Mutating a minibinder against the protease Prp

The target was the ribosomal-processing cysteine protease Prp from an unclassified Spiroplasma.

Target sequence: MIVIMVRFQIQRQQNNYYQVIVSGHSGFKAKGQDIVCSAVSAVVFGTLNALDRQCQDSISISVKDDIIIKVLEVQAVNQIVLNTMVYQLQTIAEQYPQNIEIKEI

Starting binder: DEEEERFLDAYYDILYANLRNQARESGVSEEVVEEFLDAYEDELVSTDDGIMLAATAFEILREFRRKLRN

Backbone model:
Amino acid sequence: MIVIMVRFQIQRQQNNYYQVIVSGHSGFKAKGQDIVCSAVSAVVFGTLNALDRQCQDSISISVKDDIIIKVLEVQAVNQIVLNTMVYQLQTIAEQYPQNIEIKEI
Amino acid sequence: DEEEERFLDAYYDILYANLRNQARESGVSEEVVEEFLDAYEDELVSTDDGIMLAATAFEILREFRRKLRN
Repeated sequence: MIVIMVRFQIQRQQNNYYQVIVSGHSGFKAKGQDIVCSAVSAVVFGTLNALDRQCQDSISISVKDDIIIKVLEVQAVNQIVLNTMVYQLQTIAEQYPQNIEIKEI
Repeated sequence: DEEEERFLDAYYDILYANLRNQARESGVSEEVVEEFLDAYEDELVSTDDGIMLAATAFEILREFRRKLRN
């Protein structure tokens, strides 16, 4: 069985988030892993939407290849949204450590 | 297969609800939402990766918002 892994690469300085890169694969077709795919997908989609609606002038989002979130200007709102995403992903990763990797760079 | 189709259907419903709400905030009819979403239907159903689905759904929402501003 091939284990599907989604990678979140997080750049922080002095407790501020500056960049998050989402890469890898969370395919629906892997048996027994559709729950992980659904949970991760919902967190990512919800976070991107929240950033675009509330932080569009301070955040740059690219989704052409990997998902790349760049903080153009640190603001309380974009930091809370990103930190919330990280906490949610960490909760999922505690149960599914083979499918999700969260790494600071 | 059957679980994949239910997941895609749920995502489609969530996306539609979001577009409808944004259209309502801007005074745009639901018919505009349906026509806009129809243009992306093939892209959504061909996605077999949860991250790619999230990315595609987000791009659709962002493009719709841009059209509402203009």

Every structure and outcome here was computed, and no binding was measured.

We began with G50P and F58L, a pair predicted to bind worse than the starting design, our incumbent. In the binder's third helix, Gly50 had hydrogen-bonded through its backbone to the target's Ser26 and Ser41, while Phe58 lay against target Phe45, Leu48 and their neighbors. The variant could not be placed reliably, leaving the cause open.

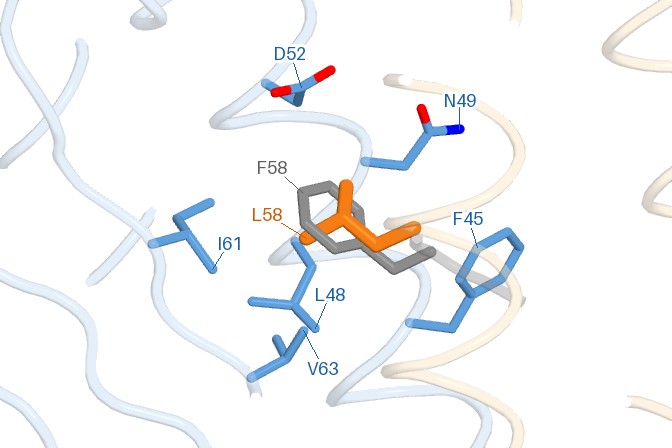
F58L beside target Phe45, Leu48 and Val63, with the old side chain gray, the new one orange and target residues blue. These views use one predicted model apiece and draw its polar contacts as dashes; a bond that most other predictions lack is treated as absent in the text.

E25N with R62H brought a predicted loss. Glu25, in the binder's first helix, had formed a salt bridge with target Arg53, which neutral asparagine could not keep. In the third helix, His62 hydrogen-bonded to target Asp52 but gave up arginine's bond to the backbone of target Ile61.

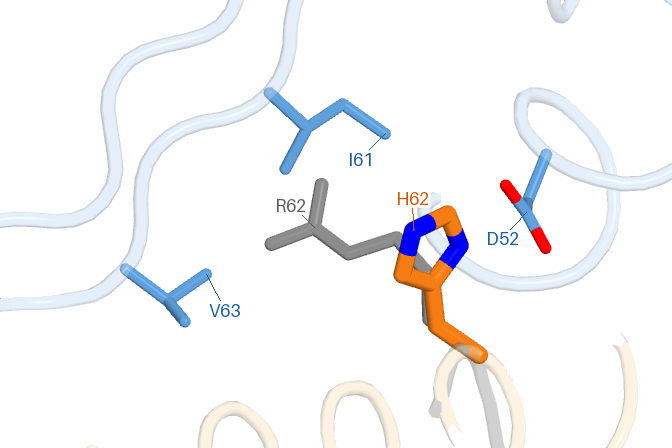
R62H with target Asp52, Ile61 and Val63.

Next came F58W and R62L, predicted to weaken binding greatly. The model found no dependable arrangement. Tryptophan may have crowded the space by target Phe45 and Leu48, and leucine offered no polar partner for target Asp52.

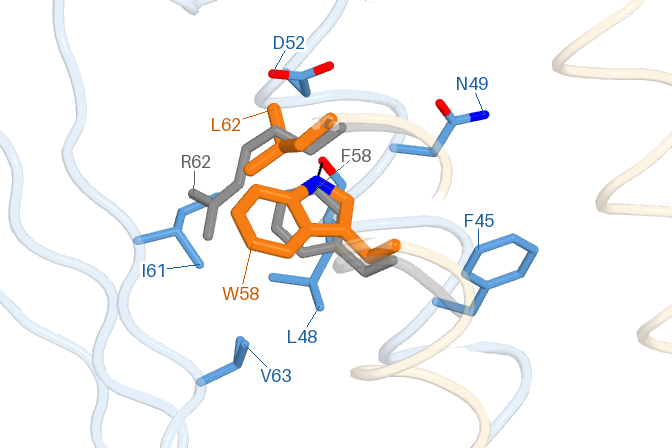
F58W and R62L near target Phe45, Leu48 and Asp52.

E25D, A54L and R62V together made a much poorer predicted binder. The binder's Ala54 had sat against target Ser41 and Phe45, perhaps too closely to admit leucine. But the partners of target Arg53 and Asp52 changed too, and the resulting complex was too uncertain to interpret.

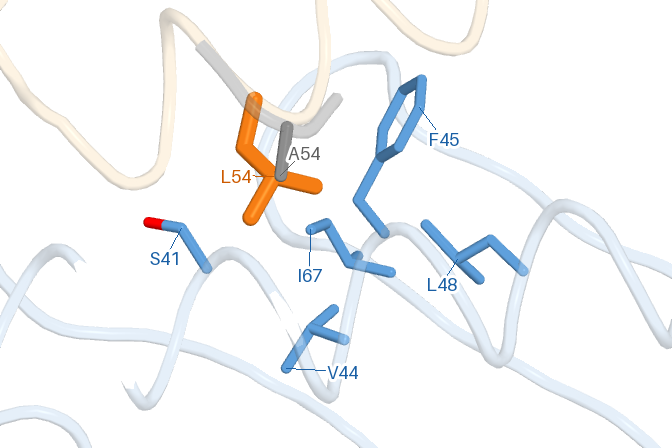
A54L among target Ser41, Val44 and Phe45.

E4R and N18M, both in the first helix, were predicted to bind better and became the incumbent. Arg4 rested on target Phe28 as glutamate had. Asn18 had only grazed target Asn49, whereas Met18 reached target Phe45, plausibly covering more of that hydrophobic ring. The binder's Ile14 joined it there, Arg6 formed a salt bridge with target Asp34, and Tyr11 gained a hydrogen bond to the backbone of target Ala42. Binder residues 49 and 50 lost contacts with target His25 and Ser26. Neither mutation could be credited alone.

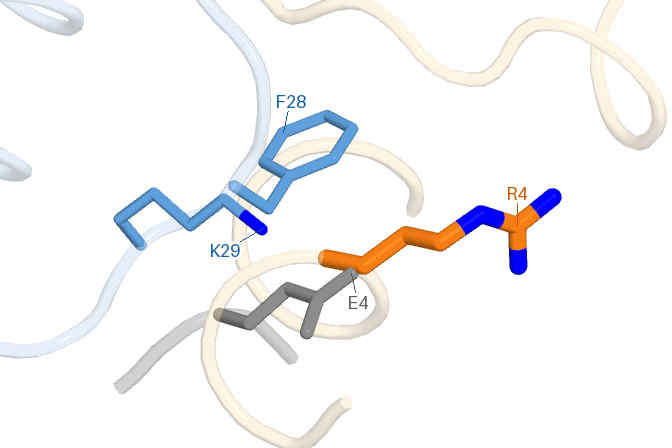
E4R beside target Phe28 and Lys29.

Combining E25D with A54H gave a large predicted loss and no trustworthy structure. The binder's Glu25 had by now only brushed target Arg53, so suspicion fell more on histidine, a bulky ring where alanine had nestled against target Ser41.

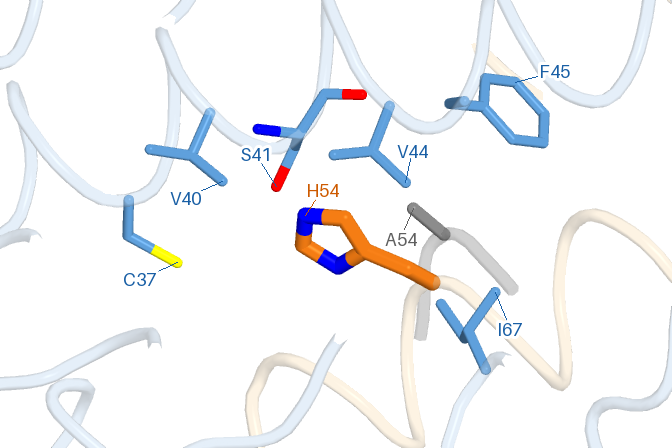
A54H among target Val40, Ser41, Val44 and Phe45.

Y11W and R62K were expected to reduce affinity. Tryptophan still covered target Ser41 and Phe45, but lost the hydrogen bonds tyrosine had made to Ser41 and Ala42, suggesting that a ring alone was insufficient. Lys62 stayed against target Asp52 without bonding to Ile61, and the binder's Ile14 slipped off target Phe45.

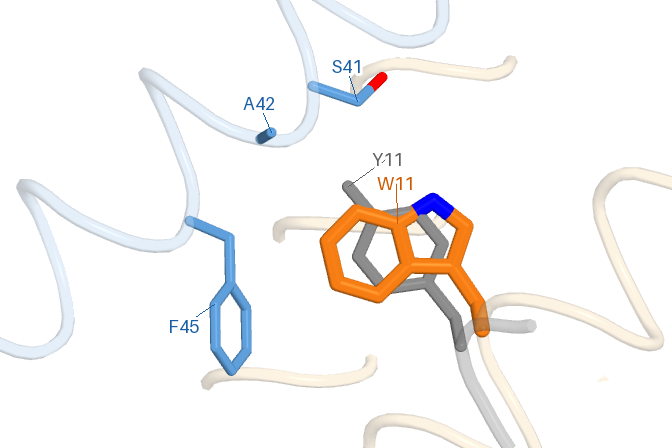
Y11W with target Ser41, Ala42 and Phe45.

The variant carrying R4K and F58Y was a poorer predicted binder. Lysine kept the contact with target Phe28, and tyrosine added a hydrogen bond to target Asp52. Elsewhere, though, the binder's Tyr11, Ile14 and Ile51 lost contacts with target Ala42, Phe45 and Ser41, respectively. The new bond may have come at the expense of the surrounding fit.

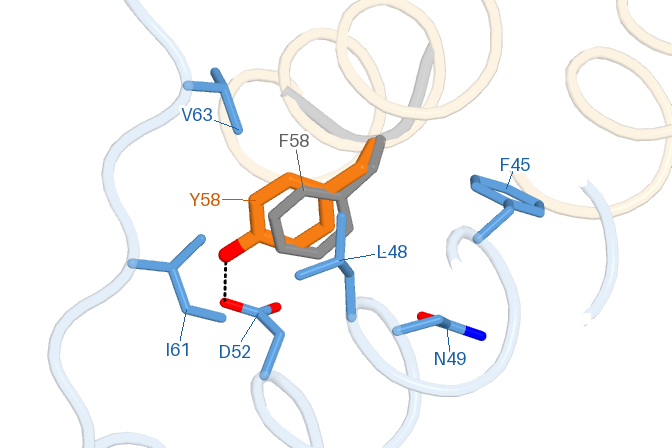
F58Y near target Phe45, Leu48 and Asp52.

E3K, F7Y and F58L were predicted to bind far worse. Lysine should have relieved the repulsion between the binder's Glu3 and target Asp34. However, the other mutations altered well-packed rings, Phe7 against target Phe28, Cys37 and Ser38, and Phe58 against target Phe45 and Leu48. No reliable complex emerged to separate these effects.

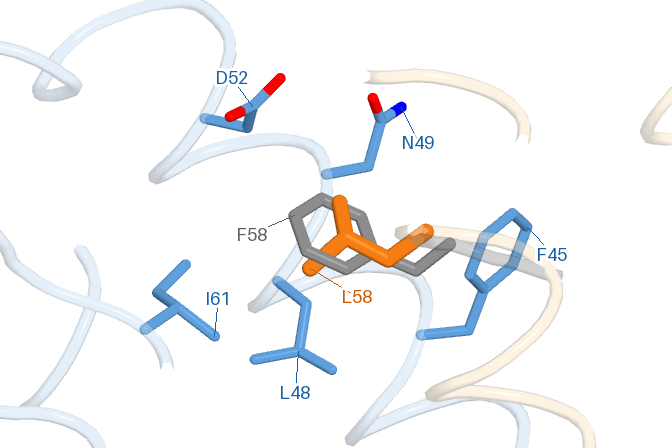
F58L beside target Phe45, Leu48 and Ile61.

With F7Y, M18I and L61F came a steep predicted loss, again with the binder's position unresolved. Tyrosine's hydroxyl may have lacked room near target Cys37 and Ser38. Equally, branched Ile18 or bulky Phe61 could have disturbed the packing around target Phe45, which Met18 had covered and Leu61 had only skimmed.

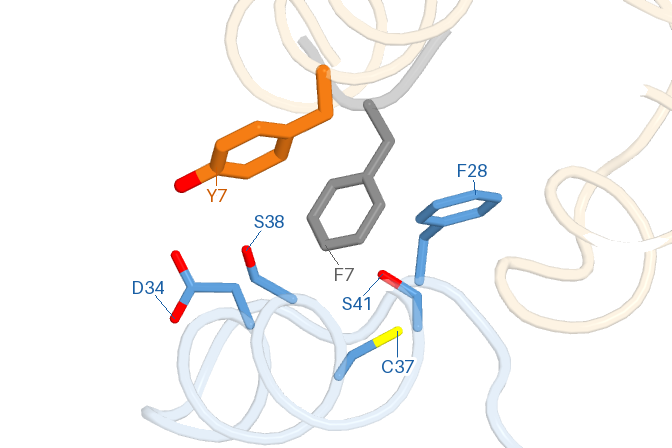
F7Y, with the variant overlaid on the earlier design's pose, near target Phe28, Cys37 and Ser38.

R4K, E25D and R65A were expected to reduce affinity sharply. Lys4 stayed on target Phe28, and Asp25 lost an already marginal contact with target Arg53. The likeliest cost lay late in the third helix, where Arg65 had made a salt bridge to target Asp52 and a hydrogen bond to target Asn49. Alanine could supply neither.

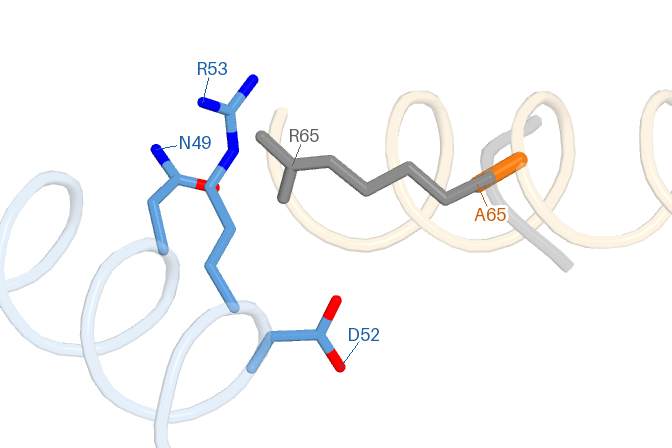
R65A facing target Asn49, Asp52 and Arg53.

A55W with F58K was predicted to weaken binding severely. The binder's Ala55 had fitted against target Val63 and Ile67, where tryptophan would demand much more room, and lysine brought a charge toward target Phe45 and Leu48. With no convincing structure, both explanations remained inferences.

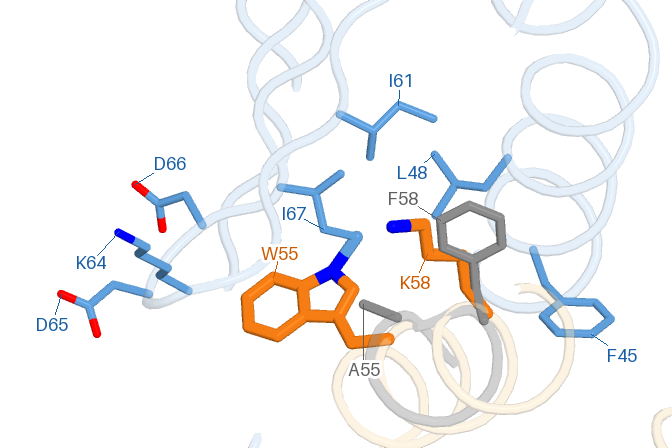
F58K and A55W near target Phe45, Leu48 and Ile67.

A54T and F58V produced a far poorer predicted binder that could not be positioned with confidence. Both new residues branch close to the backbone, which helices tolerate poorly. This was also another setback involving a larger side chain at binder position 54, facing target Ser41.

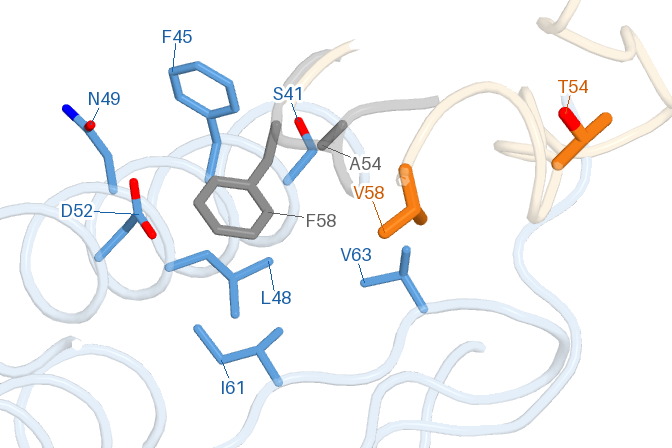
F58V and A54T, with the variant overlaid on the earlier design's pose, near target Ser41, Phe45 and Leu48.

E3H and G50Q left predicted binding about the same, so the incumbent stayed. His3 left target Asp34 for Ala30 and Lys31. Where glycine had made only glancing contact, Gln50 lay against target Phe28 and Cys37 and hydrogen-bonded to the backbone of Gly27 and Lys29. These gains may have been offset as the binder's Phe7 and Tyr11 lost contacts with target Cys37, Ser41 and Ala42.

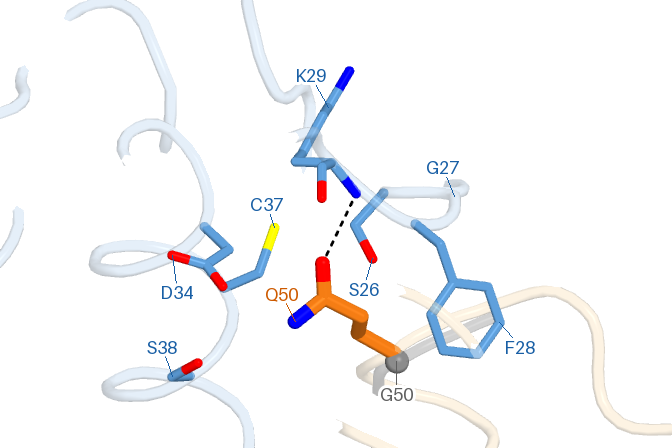
G50Q among target Gly27, Phe28, Lys29 and Cys37.

L53V, R62Y and R69N amounted to a large predicted loss. Binder positions 53 and 69 had hardly engaged the target. Tyr62, however, scarcely met target Asp52 and lacked arginine's bond to Ile61, while the binder's Arg6 lost its salt bridge to target Asp34. Restored contacts with target His25 and Ser26 apparently did not compensate.

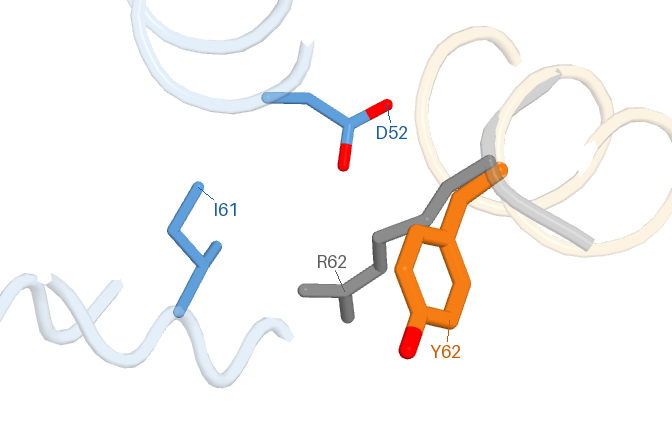
R62Y beside target Asp52 and Ile61.

I14V and R62H were predicted to bind much worse. Valine, a carbon shorter than isoleucine, almost lost touch with target Phe45. His62 again bonded to target Asp52 instead of Ile61. The binder's Arg6 and Tyr11 also let go of target Asp34 and Ala42, hinting at a looser first helix.

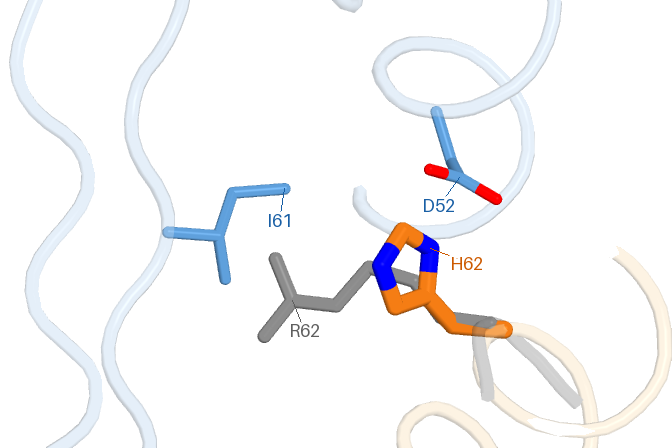
R62H with target Asp52 and Ile61.

E3Q and F58A yielded a predicted gain and became the incumbent. Gln3 stayed against target Asp34 without glutamate's repelling charge. Ala58 still touched target Phe45 and Leu48, though no longer Asn49, Asp52 or Ile61. The large ring was therefore dispensable here. Alanine favors helices, but the contacts did not explain why it was tolerated when leucine and valine had appeared only in predicted losses, and the gain may have belonged to glutamine.

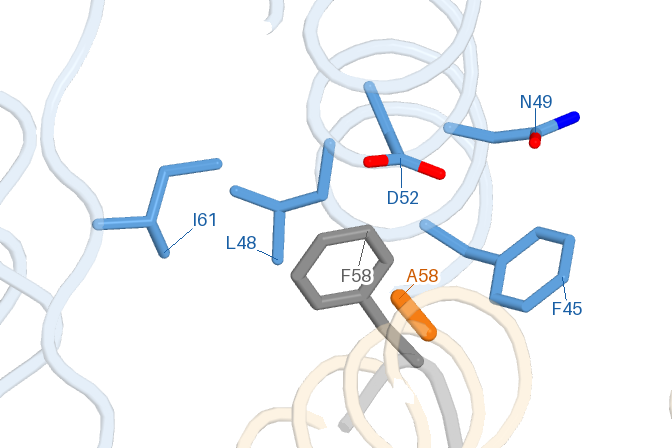
F58A near target Phe45, Leu48 and Asp52.

G50P, E59K and R62S were expected to enhance affinity, and this variant took over as incumbent. Pro50 settled against target Phe28 and Cys37, at the start of the third helix, where proline's rigid ring is readily accommodated. Lys59 kept glutamate's contact with target Val63, and Ser62 hydrogen-bonded to target Asp52, giving up Ile61. The binder's Gln3 gained a hydrogen bond to target Asp34 and Ala54 touched target Phe45, while Glu25 lost its salt bridge to target Arg53. G50P had earlier accompanied a predicted loss, so its companions and background evidently mattered.

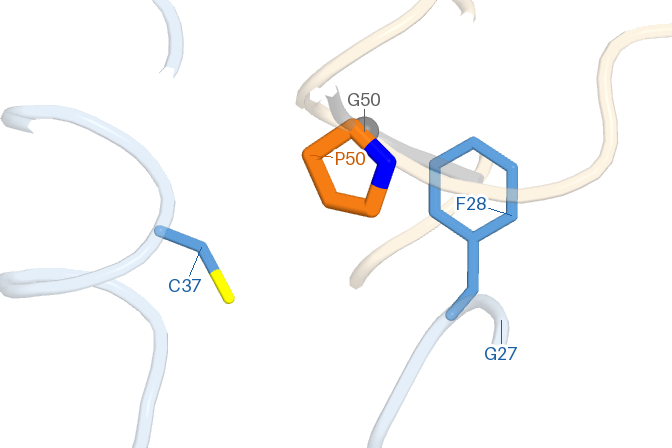
G50P beside target Gly27, Phe28 and Cys37.

That variant was the best overall, carrying E3Q, E4R, N18M, G50P, F58A, E59K and R62S. It was predicted to bind far better than the starting design, with a confidently modelled interface.

Final binder: DEQRERFLDAYYDILYAMLRNQARESGVSEEVVEEFLDAYEDELVSTDDPIMLAATAAKILSEFRRKLRN

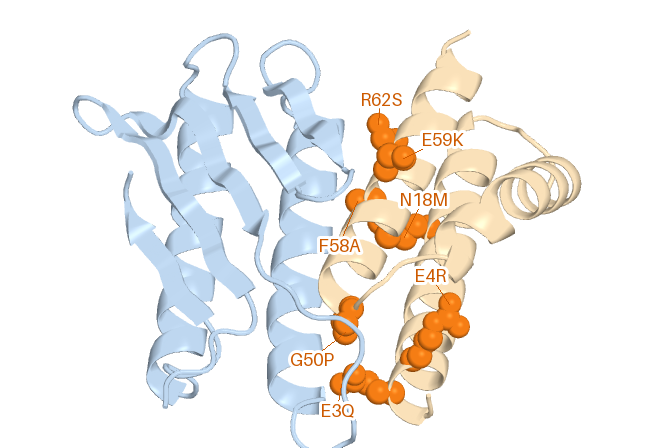
The final complex, with the target pale blue, the binder pale orange and side chains that differ from the start as orange spheres.

So what did this target want? Although mutations were always tested in groups, the predictions favored hydrophobic cover for two target rings. Phe45 was surrounded by the binder's Tyr11, Ile14, Met18 and alanines at 54, 57 and 58, and Phe28 was met by Arg4, Phe7 and Pro50. Tyr11 also supplied hydrogen bonds to target Ser41 and Ala42, while Ile51 packed against target Val40 and Val44, and Ala55 against target Val63 and Ile67.

Around these, the predictions favored polar partners for the target's acids: neutral Gln3 and positive Arg6 for Asp34, and Ser62 and Arg65 for Asp52. A hydrogen bond from binder position 62 was not sufficient, since histidine made one in variants predicted to bind worse. The changes to avoid, judging by the predicted losses they accompanied, were enlarging the binder's Ala54 or Ala55, replacing Phe7 or Tyr11 with other rings, shortening Ile14, removing Arg65, and putting a charge or a ring larger than phenylalanine's at position 58.